# Lecture notes: a nanobody against a helix-turn-helix domain

The target was a helix-turn-helix domain-containing protein from Actinomycetota, a fold best known for binding DNA. The binder was a nanobody of 125 residues, and both chains are numbered sequentially.

Target sequence: MDEKVAKTPRPHMLDVDEVAELLRIKKGSAYEVIRKINAEQEARGRVVIRGRVRSDVFDALYFPEVD

Starting binder sequence: QVQLVESGGGSVQAGGSLRLSCAASGYTLEIYTVGWFRQAPGKEREGVAALMPIRGKTYYADSVKGRFTVSLDNAKNTVYLQMNSLKPEDTALYYCAARFFGTLSPLDPESYEYWGQGTQVTVSA

Structure prediction before any mutation:
Amino acid sequence: MDEKVAKTPRPHMLDVDEVAELLRIKKGSAYEVIRKINAEQEARGRVVIRGRVRSDVFDALYFPEVD
Amino acid sequence: QVQLVESGGGSVQAGGSLRLSCAASGYTLEIYTVGWFRQAPGKEREGVAALMPIRGKTYYADSVKGRFTVSLDNAKNTVYLQMNSLKPEDTALYYCAARFFGTLSPLDPESYEYWGQGTQVTVSA
Repeated sequence: MDEKVAKTPRPHMLDVDEVAELLRIKKGSAYEVIRKINAEQEARGRVVIRGRVRSDVFDALYFPEVD
Repeated sequence: QVQLVESGGGSVQAGGSLRLSCAASGYTLEIYTVGWFRQAPGKEREGVAALMPIRGKTYYADSVKGRFTVSLDNAKNTVYLQMNSLKPEDTALYYCAARFFGTLSPLDPESYEYWGQGTQVTVSA
């Protein structure tokens, strides 16, 4: 990955601070978001990392195009 | 567990107004889709209004557009349904519901996870 200062790709996994910033919500609410997403992913048989969420799953939920 | 409690129902003459409240405990409504639904005797439950606070989106059934307004007070963790210009056909048991996930219309009750007990609205001619 080329680490240019002006354009760094968004991380594959988002942490609570990143979620809170992206949604403009408090950390407590961001933890709740991560918990809800990860519980659903785990119920579908996918591996989750506590306190983190895949950015593609997060974006599909909150920033869908044309829906 | 999420609990939703509706209040504000009652009887009113046609043309009047009522404001329904849906207070939540256990979870923050801001991160959910919140919908108002109603069911009259002998009829199926139907979507009335919905709010997706994070996306800033609201949805209304055609029958209530321009008369009903849904809103959220984050500080009170409460969603409101302001009902103006009420008609006898608005008479029903009104429910608040919430979902976190879902691809169906926000006015489709089938996708909703959590439901309140309902509050009765009666509009007399």

The starting design met the target with all three of its loops. In CDR1, Glu30 lay against the target's Ile25, Ile31 against Glu32 and Val33, and Tyr32 against Lys36. In CDR2, Ile54 sat on Leu23 and Tyr62, while Arg55 rested on Pro64. In CDR3, Phe100 covered Val33, Lys36, Ile37 and Leu61, and Phe101 covered Ile37, Glu40 and Leu61. The target surface was therefore mixed: greasy side chains from its helices, with charged residues such as Lys26, Glu32, Lys36 and Glu40 among them.

Structures and binding effects alike were computed, not measured, and would need laboratory confirmation. Each variant below was compared with the best design so far, called the baseline.

1. The first variant carried I54M in CDR2. Ile54 had packed against the target's Leu23 and Tyr62. The I54M change seemed to hurt, with a large predicted loss, and the start remained the baseline. The model no longer placed the binder with confidence, so no new contacts can be read. Methionine is also hydrophobic, so greasiness alone was probably not enough; its longer, more flexible chain may have fitted less well.

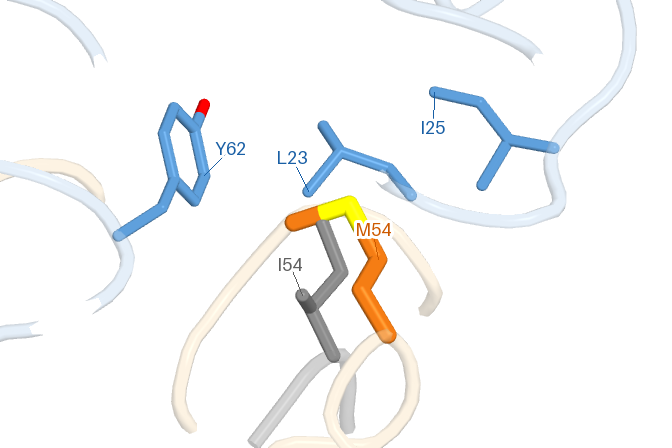
Close-up of I54M near the target's Leu23, Ile25 and Tyr62, with the old side chain gray, the new one orange and the target's residues blue. Here and below, any dashes link polar atoms that lie close in one sampled model; the text follows the consensus of the predictions, so the two can differ.

2. The next variant combined Y27M and I31L in CDR1 with R55Y in CDR2. Tyr27 had only brushed the target's Glu32, Ile31 had packed on Glu32 and Val33, and Arg55 had rested on Pro64. When introduced into this binder together, the three mutations were predicted to impair binding to the target severely. The baseline was unchanged. No trustworthy placement emerged, and the loss cannot be assigned to any one mutation.

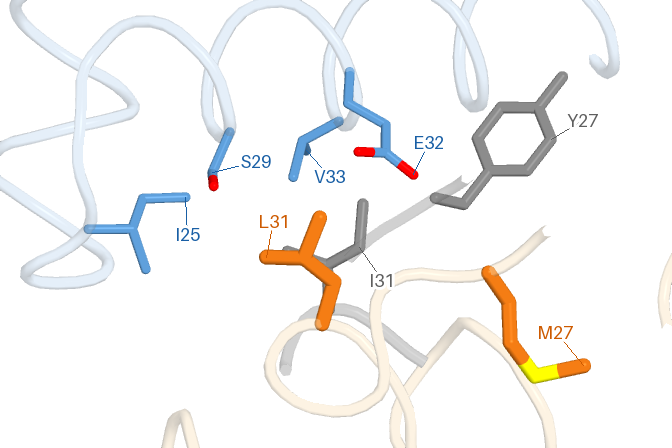
Close-up of Y27M and I31L near the target's Ile25, Ser29, Glu32 and Val33.

3. This variant joined I31Y in CDR1 to F100E and E113Q in CDR3. Ile31 had packed on the target's Glu32 and Val33, and Phe100 on Val33, Lys36, Ile37 and Leu61; Glu113 had made no steady contact. The variant was predicted to bind the target far less avidly than the baseline, which stayed in place. The binding pose was again uncertain. A charged glutamate among Val33, Ile37 and Leu61 may have contributed, but the mutations were not separated.

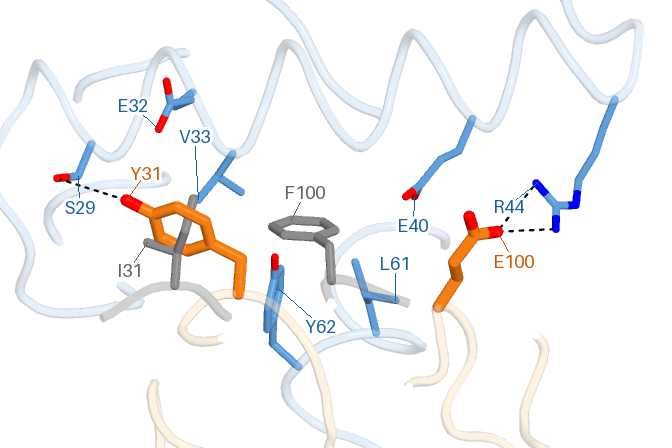
Close-up of I31Y and F100E, with the target's Glu32, Val33, Glu40 and Leu61 among the residues drawn.

4. Here Y114H was made alone, late in CDR3, where Tyr114 had touched the target's Lys36 only lightly. Flag on Y114H: a possible no-op for affinity, predicted about level with the baseline, and the mutation was not carried forward. His114 made no steady contact, and the binder's Tyr32 also lost its packing on Lys36. Those losses do not explain an even result; perhaps neither contact counted for much in this version of the interface.

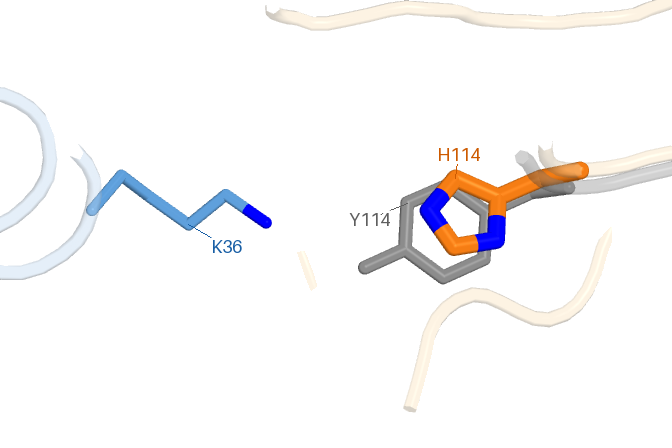
Close-up of Y114H near the target's Lys36.

5. F101Y added a hydroxyl group to a CDR3 ring that had packed on the target's Ile37, Glu40 and Leu61. Summary for F101Y: a predicted setback, plain in size, and the baseline stood. The model gave no dependable pose. One possible reason is that the polar hydroxyl sat poorly beside Ile37 and Leu61.

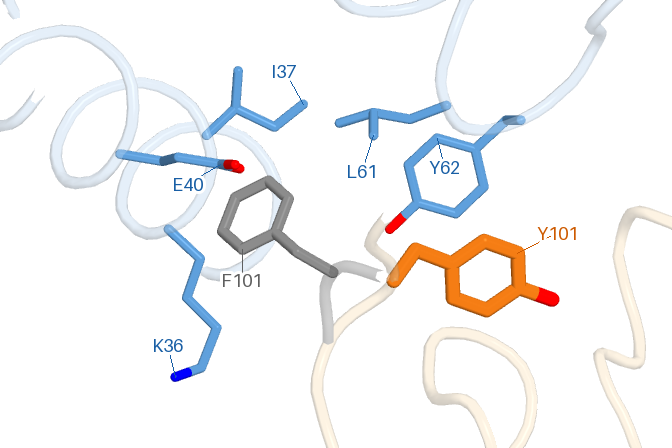
Close-up of F101Y near the target's Lys36, Ile37, Glu40, Leu61 and Tyr62.

6. F100K replaced the neighboring phenylalanine, which had covered the target's Val33, Lys36, Ile37 and Leu61. Record for F100K. Predicted outcome: a large loss of affinity, so Phe100 was kept. The interface could not be placed reliably. Lysine swaps an aromatic ring for a positive charge, which would suit neither the hydrophobic residues nor the target's own Lys36.

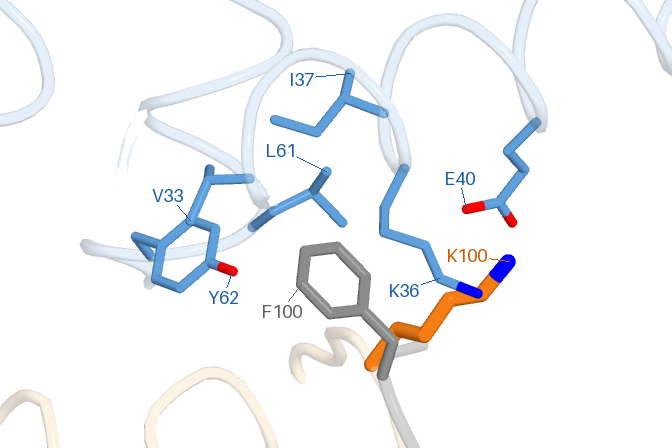
Close-up of F100K, with the target's Val33, Lys36, Ile37 and Leu61 among the residues drawn.

7. This variant brought together E30S and Y32L in CDR1 and S105V in CDR3. Glu30 had packed on the target's Ile25 and Tyr32 on Lys36, while Ser105 had no steady contact. The combined change seemed to hurt, and the predicted loss was large; the starting design was still the baseline. With no confident structure, the cause stays open. Serine is shorter than glutamate and uncharged, and leucine lacks tyrosine's ring and hydroxyl, so either CDR1 mutation could have cost contact.

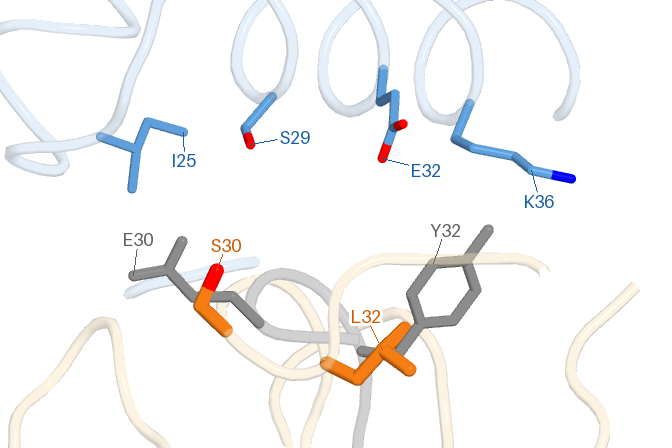
Close-up of E30S and Y32L near the target's Ile25, Ser29, Glu32 and Lys36.

8. T28E changed a CDR1 threonine that had only grazed the target's Ser29 and Glu32. When introduced into this binder, T28E was predicted to improve binding to the target, and it became part of the new baseline. Glu28 packed on Lys26 and formed a salt bridge with it. Nearby, the Glu30 side chain gained a hydrogen bond to the backbone of Lys26, and both Glu30 and Ile31 now packed on Ser29. The likely reason is simple charge pairing: a negative side chain met a positive one.

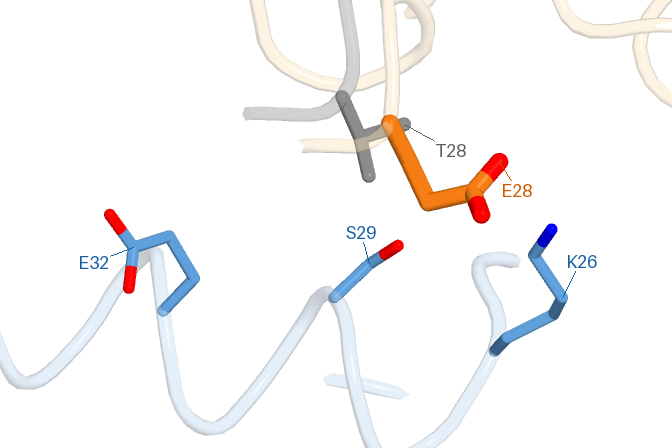
Close-up of T28E near the target's Lys26, Ser29 and Glu32.

9. F101W was made on the T28E baseline, where Phe101 packed on the target's Lys36, Glu40 and Leu61. The F101W variant was likely to bind the target less avidly than the baseline, by a plain predicted margin, and was set aside. Trp101 kept only the packing on Leu61. The larger ring apparently did not settle into the same place when the rest of the loop was unchanged.

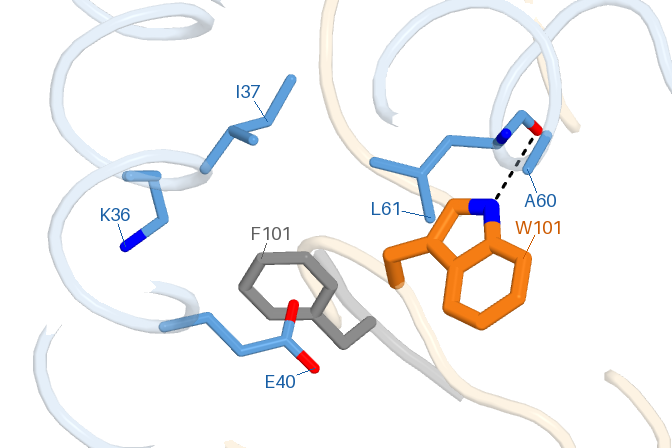
Close-up of F101W near the target's Lys36, Ile37, Glu40, Ala60 and Leu61.

10. G102T altered the next CDR3 position, where glycine had no steady contact. Flag on G102T: a possible affinity loss, plain in size, leaving T28E as the baseline. Yet Thr102 packed on the target's Tyr62, and its side chain hydrogen-bonded to the backbone of Leu61. Ile31 also gained packing on Ile25, while Glu30 lost its packing on Ser29. On balance, these contacts do not explain the poorer prediction.

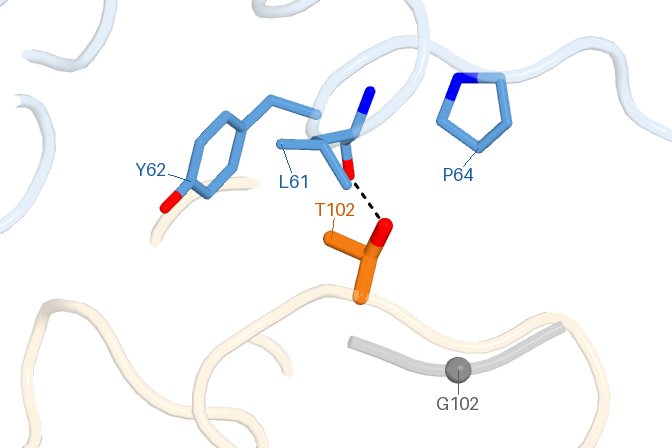
Close-up of G102T near the target's Leu61, Tyr62 and Pro64, with the old binder laid onto the new pose.

11. This variant combined I54S and R55I in CDR2 with F100E in CDR3. Ile54 had packed on the target's Leu23 and Tyr62, Arg55 on Pro64, and Phe100 on Val33, Lys36 and Ile37. Summary for the trio: a large predicted setback, with the baseline unchanged. The pose was not reliable. Two hydrophobic side chains had become polar or charged, which could have weakened the greasy contacts, but no single mutation can be blamed.

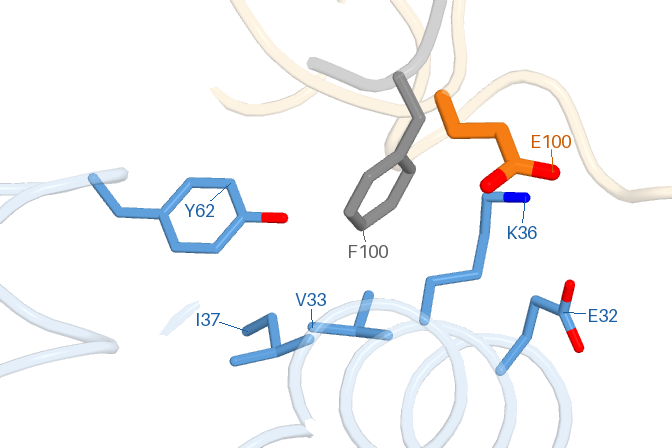
Close-up of F100E near the target's Glu32, Val33, Lys36, Ile37 and Tyr62, with the variant laid onto the earlier design's pose.

12. Y27L changed a CDR1 tyrosine that packed on the target's Glu32 in the T28E baseline. Record for Y27L. Predicted outcome: a gain of affinity, and the mutation was carried forward alongside T28E. Leu27 itself touched Glu32 only lightly. Around it, Glu30 formed a salt bridge with Lys26, while Glu28 packed on Ser29 and made a hydrogen bond from its backbone to Glu32. Glu28 gave up its packing on Lys26 but kept the salt bridge. The benefit may thus have been indirect, with two glutamates now paired with one lysine.

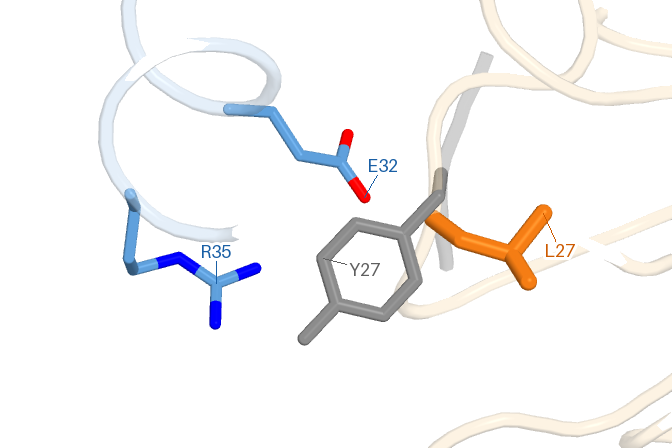
Close-up of Y27L near the target's Glu32 and Arg35.

13. G102T was tried again, now with Y27L and T28E in place; Gly102 still had no steady contact. The G102T change seemed to hurt, this time with a large predicted loss, and glycine stayed. Thr102 made no steady contact either. Glu28 lost its packing on Ser29 and its backbone hydrogen bond to Glu32, and Glu30 lost its hydrogen bond to the backbone of Lys26. Those CDR1 losses may account for part of the result.

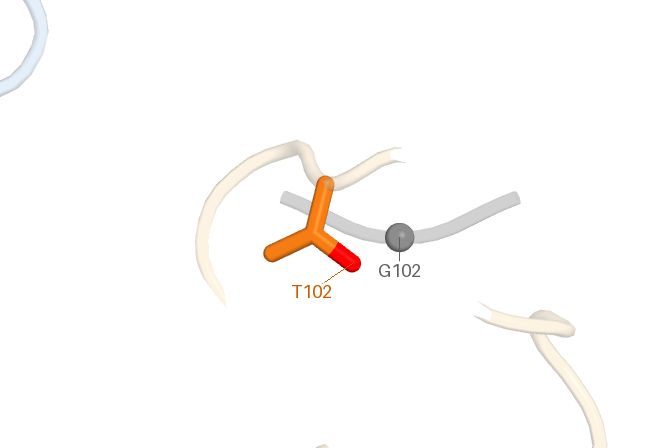
Close-up of G102T, with no target residue close enough to be drawn.

14. F101W was also repeated on this baseline, where Phe101 packed on the target's Lys36, Glu40 and Leu61. When introduced into this binder, F101W was predicted to impair binding to the target by a large margin, so the baseline kept phenylalanine. Trp101 again held only Leu61. The missing packing on Lys36 and Glu40 fits the direction of the result, though not clearly its size.

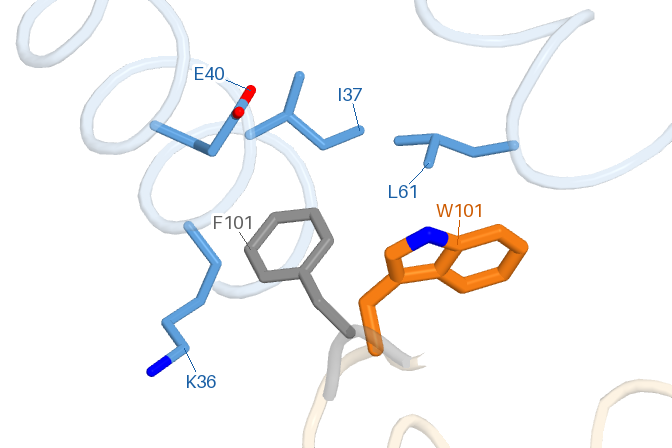
Close-up of F101W near the target's Lys36, Ile37, Glu40 and Leu61.

15. E28K reversed the charge at a CDR1 position that held a salt bridge with the target's Lys26, packed on Ser29 and made a backbone hydrogen bond to Glu32. The E28K variant was likely to bind the target less avidly than the baseline, a plain predicted loss, and Glu28 was retained. Lys28 kept only the packing on Ser29, and Glu30 lost its salt bridge and hydrogen bond to Lys26 as well as its own packing on Ser29. Repulsion between two positive charges is the likely reason.

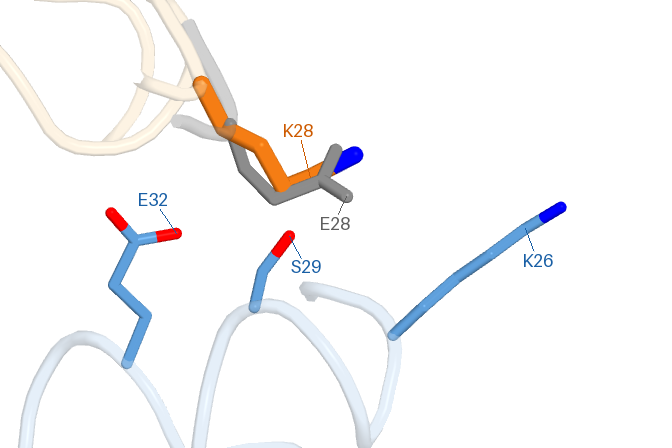
Close-up of E28K near the target's Lys26, Ser29 and Glu32.

16. This variant made three CDR3 mutations together: R99L, F101W and G102T. Arg99 and Gly102 had no steady contacts, while Phe101 packed on the target's Lys36, Glu40 and Leu61. Flag on the trio: a possible affinity gain, plain in size, and all three joined Y27L and T28E in the new baseline. Trp101 packed on Glu40 and Leu61. Thr102 packed on Tyr62, and its side chain hydrogen-bonded to the backbone of Leu61. Tyr114 gained a hydrogen bond to Lys36, while Leu99 had no steady contact. F101W and G102T had each fared worse alone, so the gain seems to depend on the combination; R99L was never isolated.

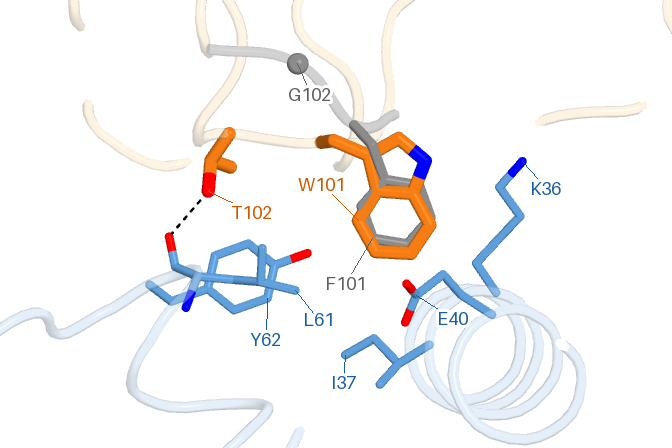
Close-up of F101W and G102T near the target's Lys36, Ile37, Glu40, Leu61 and Tyr62.

17. Y114K replaced the tyrosine that now hydrogen-bonded to the target's Lys36. Summary for Y114K: a large predicted setback, so Tyr114 stayed. Lys114 made no steady contact, and the neighboring Glu113 lost its salt bridge with Lys36. A second positive charge beside Lys36 probably disturbed both interactions.

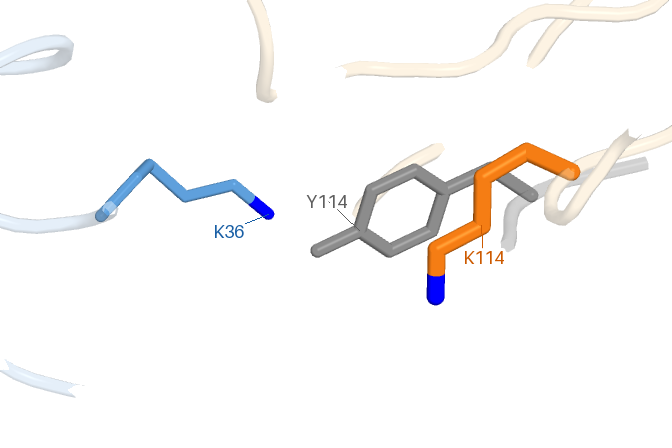
Close-up of Y114K near the target's Lys36.

18. The last variant combined E28Q and Y32R in CDR1 with I54T in CDR2. Glu28 had its salt bridge with the target's Lys26, Tyr32 hydrogen-bonded to Glu32 and packed on Lys36, and Ile54 packed on Leu23 and Tyr62. Record for the trio. Predicted outcome: a large loss of affinity, with the baseline unchanged. No confident pose was available. Loss of charge at 28, a positive charge near Lys36 and a more polar residue at 54 are all plausible causes, but they were not separated.

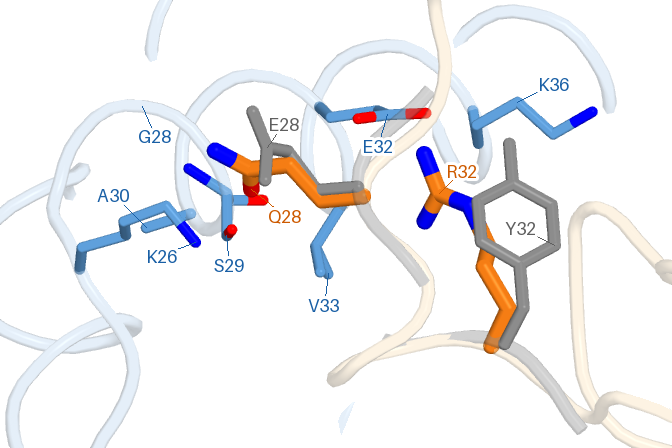
Close-up of E28Q and Y32R, with the target's Lys26, Ser29, Glu32 and Lys36 among the residues drawn, and the variant laid onto the earlier design's pose.

The overall best was variant 16, carrying Y27L, T28E, R99L, F101W and G102T. It was predicted to bind far better than the starting design, through a confidently modeled interface.

Final binder sequence: QVQLVESGGGSVQAGGSLRLSCAASGLELEIYTVGWFRQAPGKEREGVAALMPIRGKTYYADSVKGRFTVSLDNAKNTVYLQMNSLKPEDTALYYCAALFWTTLSPLDPESYEYWGQGTQVTVSA

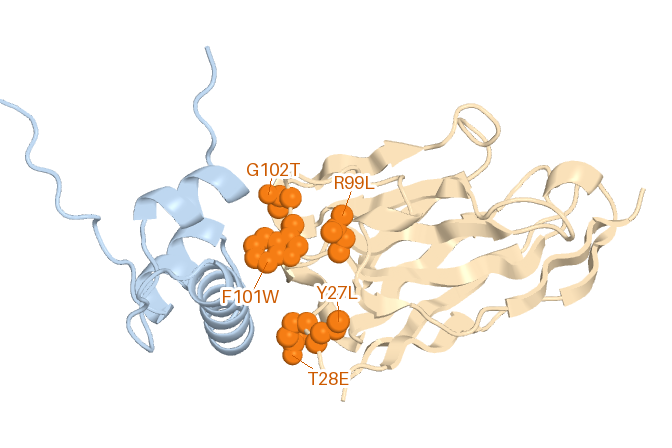
The whole final complex, with the target pale blue, the binder pale orange and the side chains that differ from the start shown as orange spheres.

**What this target wants from a binder**

The predictions favored negative charge in CDR1 facing the target's Lys26. Glu28 was supported by a gain on arrival and a loss on reversal to lysine; Glu30 shared the same lysine, though its own replacement was tested only in company. Leucine at 27 was preferred to tyrosine, apparently through its effect on these neighbors.

Hydrophobic contact carried much of the rest. Ile54 suited Leu23 and Tyr62, and even methionine cost a great deal. Phe100 suited Val33, Lys36 and Ile37; lysine there was strongly disfavored, and glutamate appeared only in losing combinations. Position 101 wanted an aromatic ring, but which one depended on its surroundings: tryptophan was favored only alongside R99L and G102T. Threonine at 102 likewise paid off only in that set.

Near Lys36, the predictions favored Tyr114 beside Glu113. Histidine at 114 was neutral in the starting design, but lysine was costly in the final one. The main things to avoid are added positive charge near Lys26 or Lys36, charge in place of Phe100, and judging CDR3 mutations only one at a time.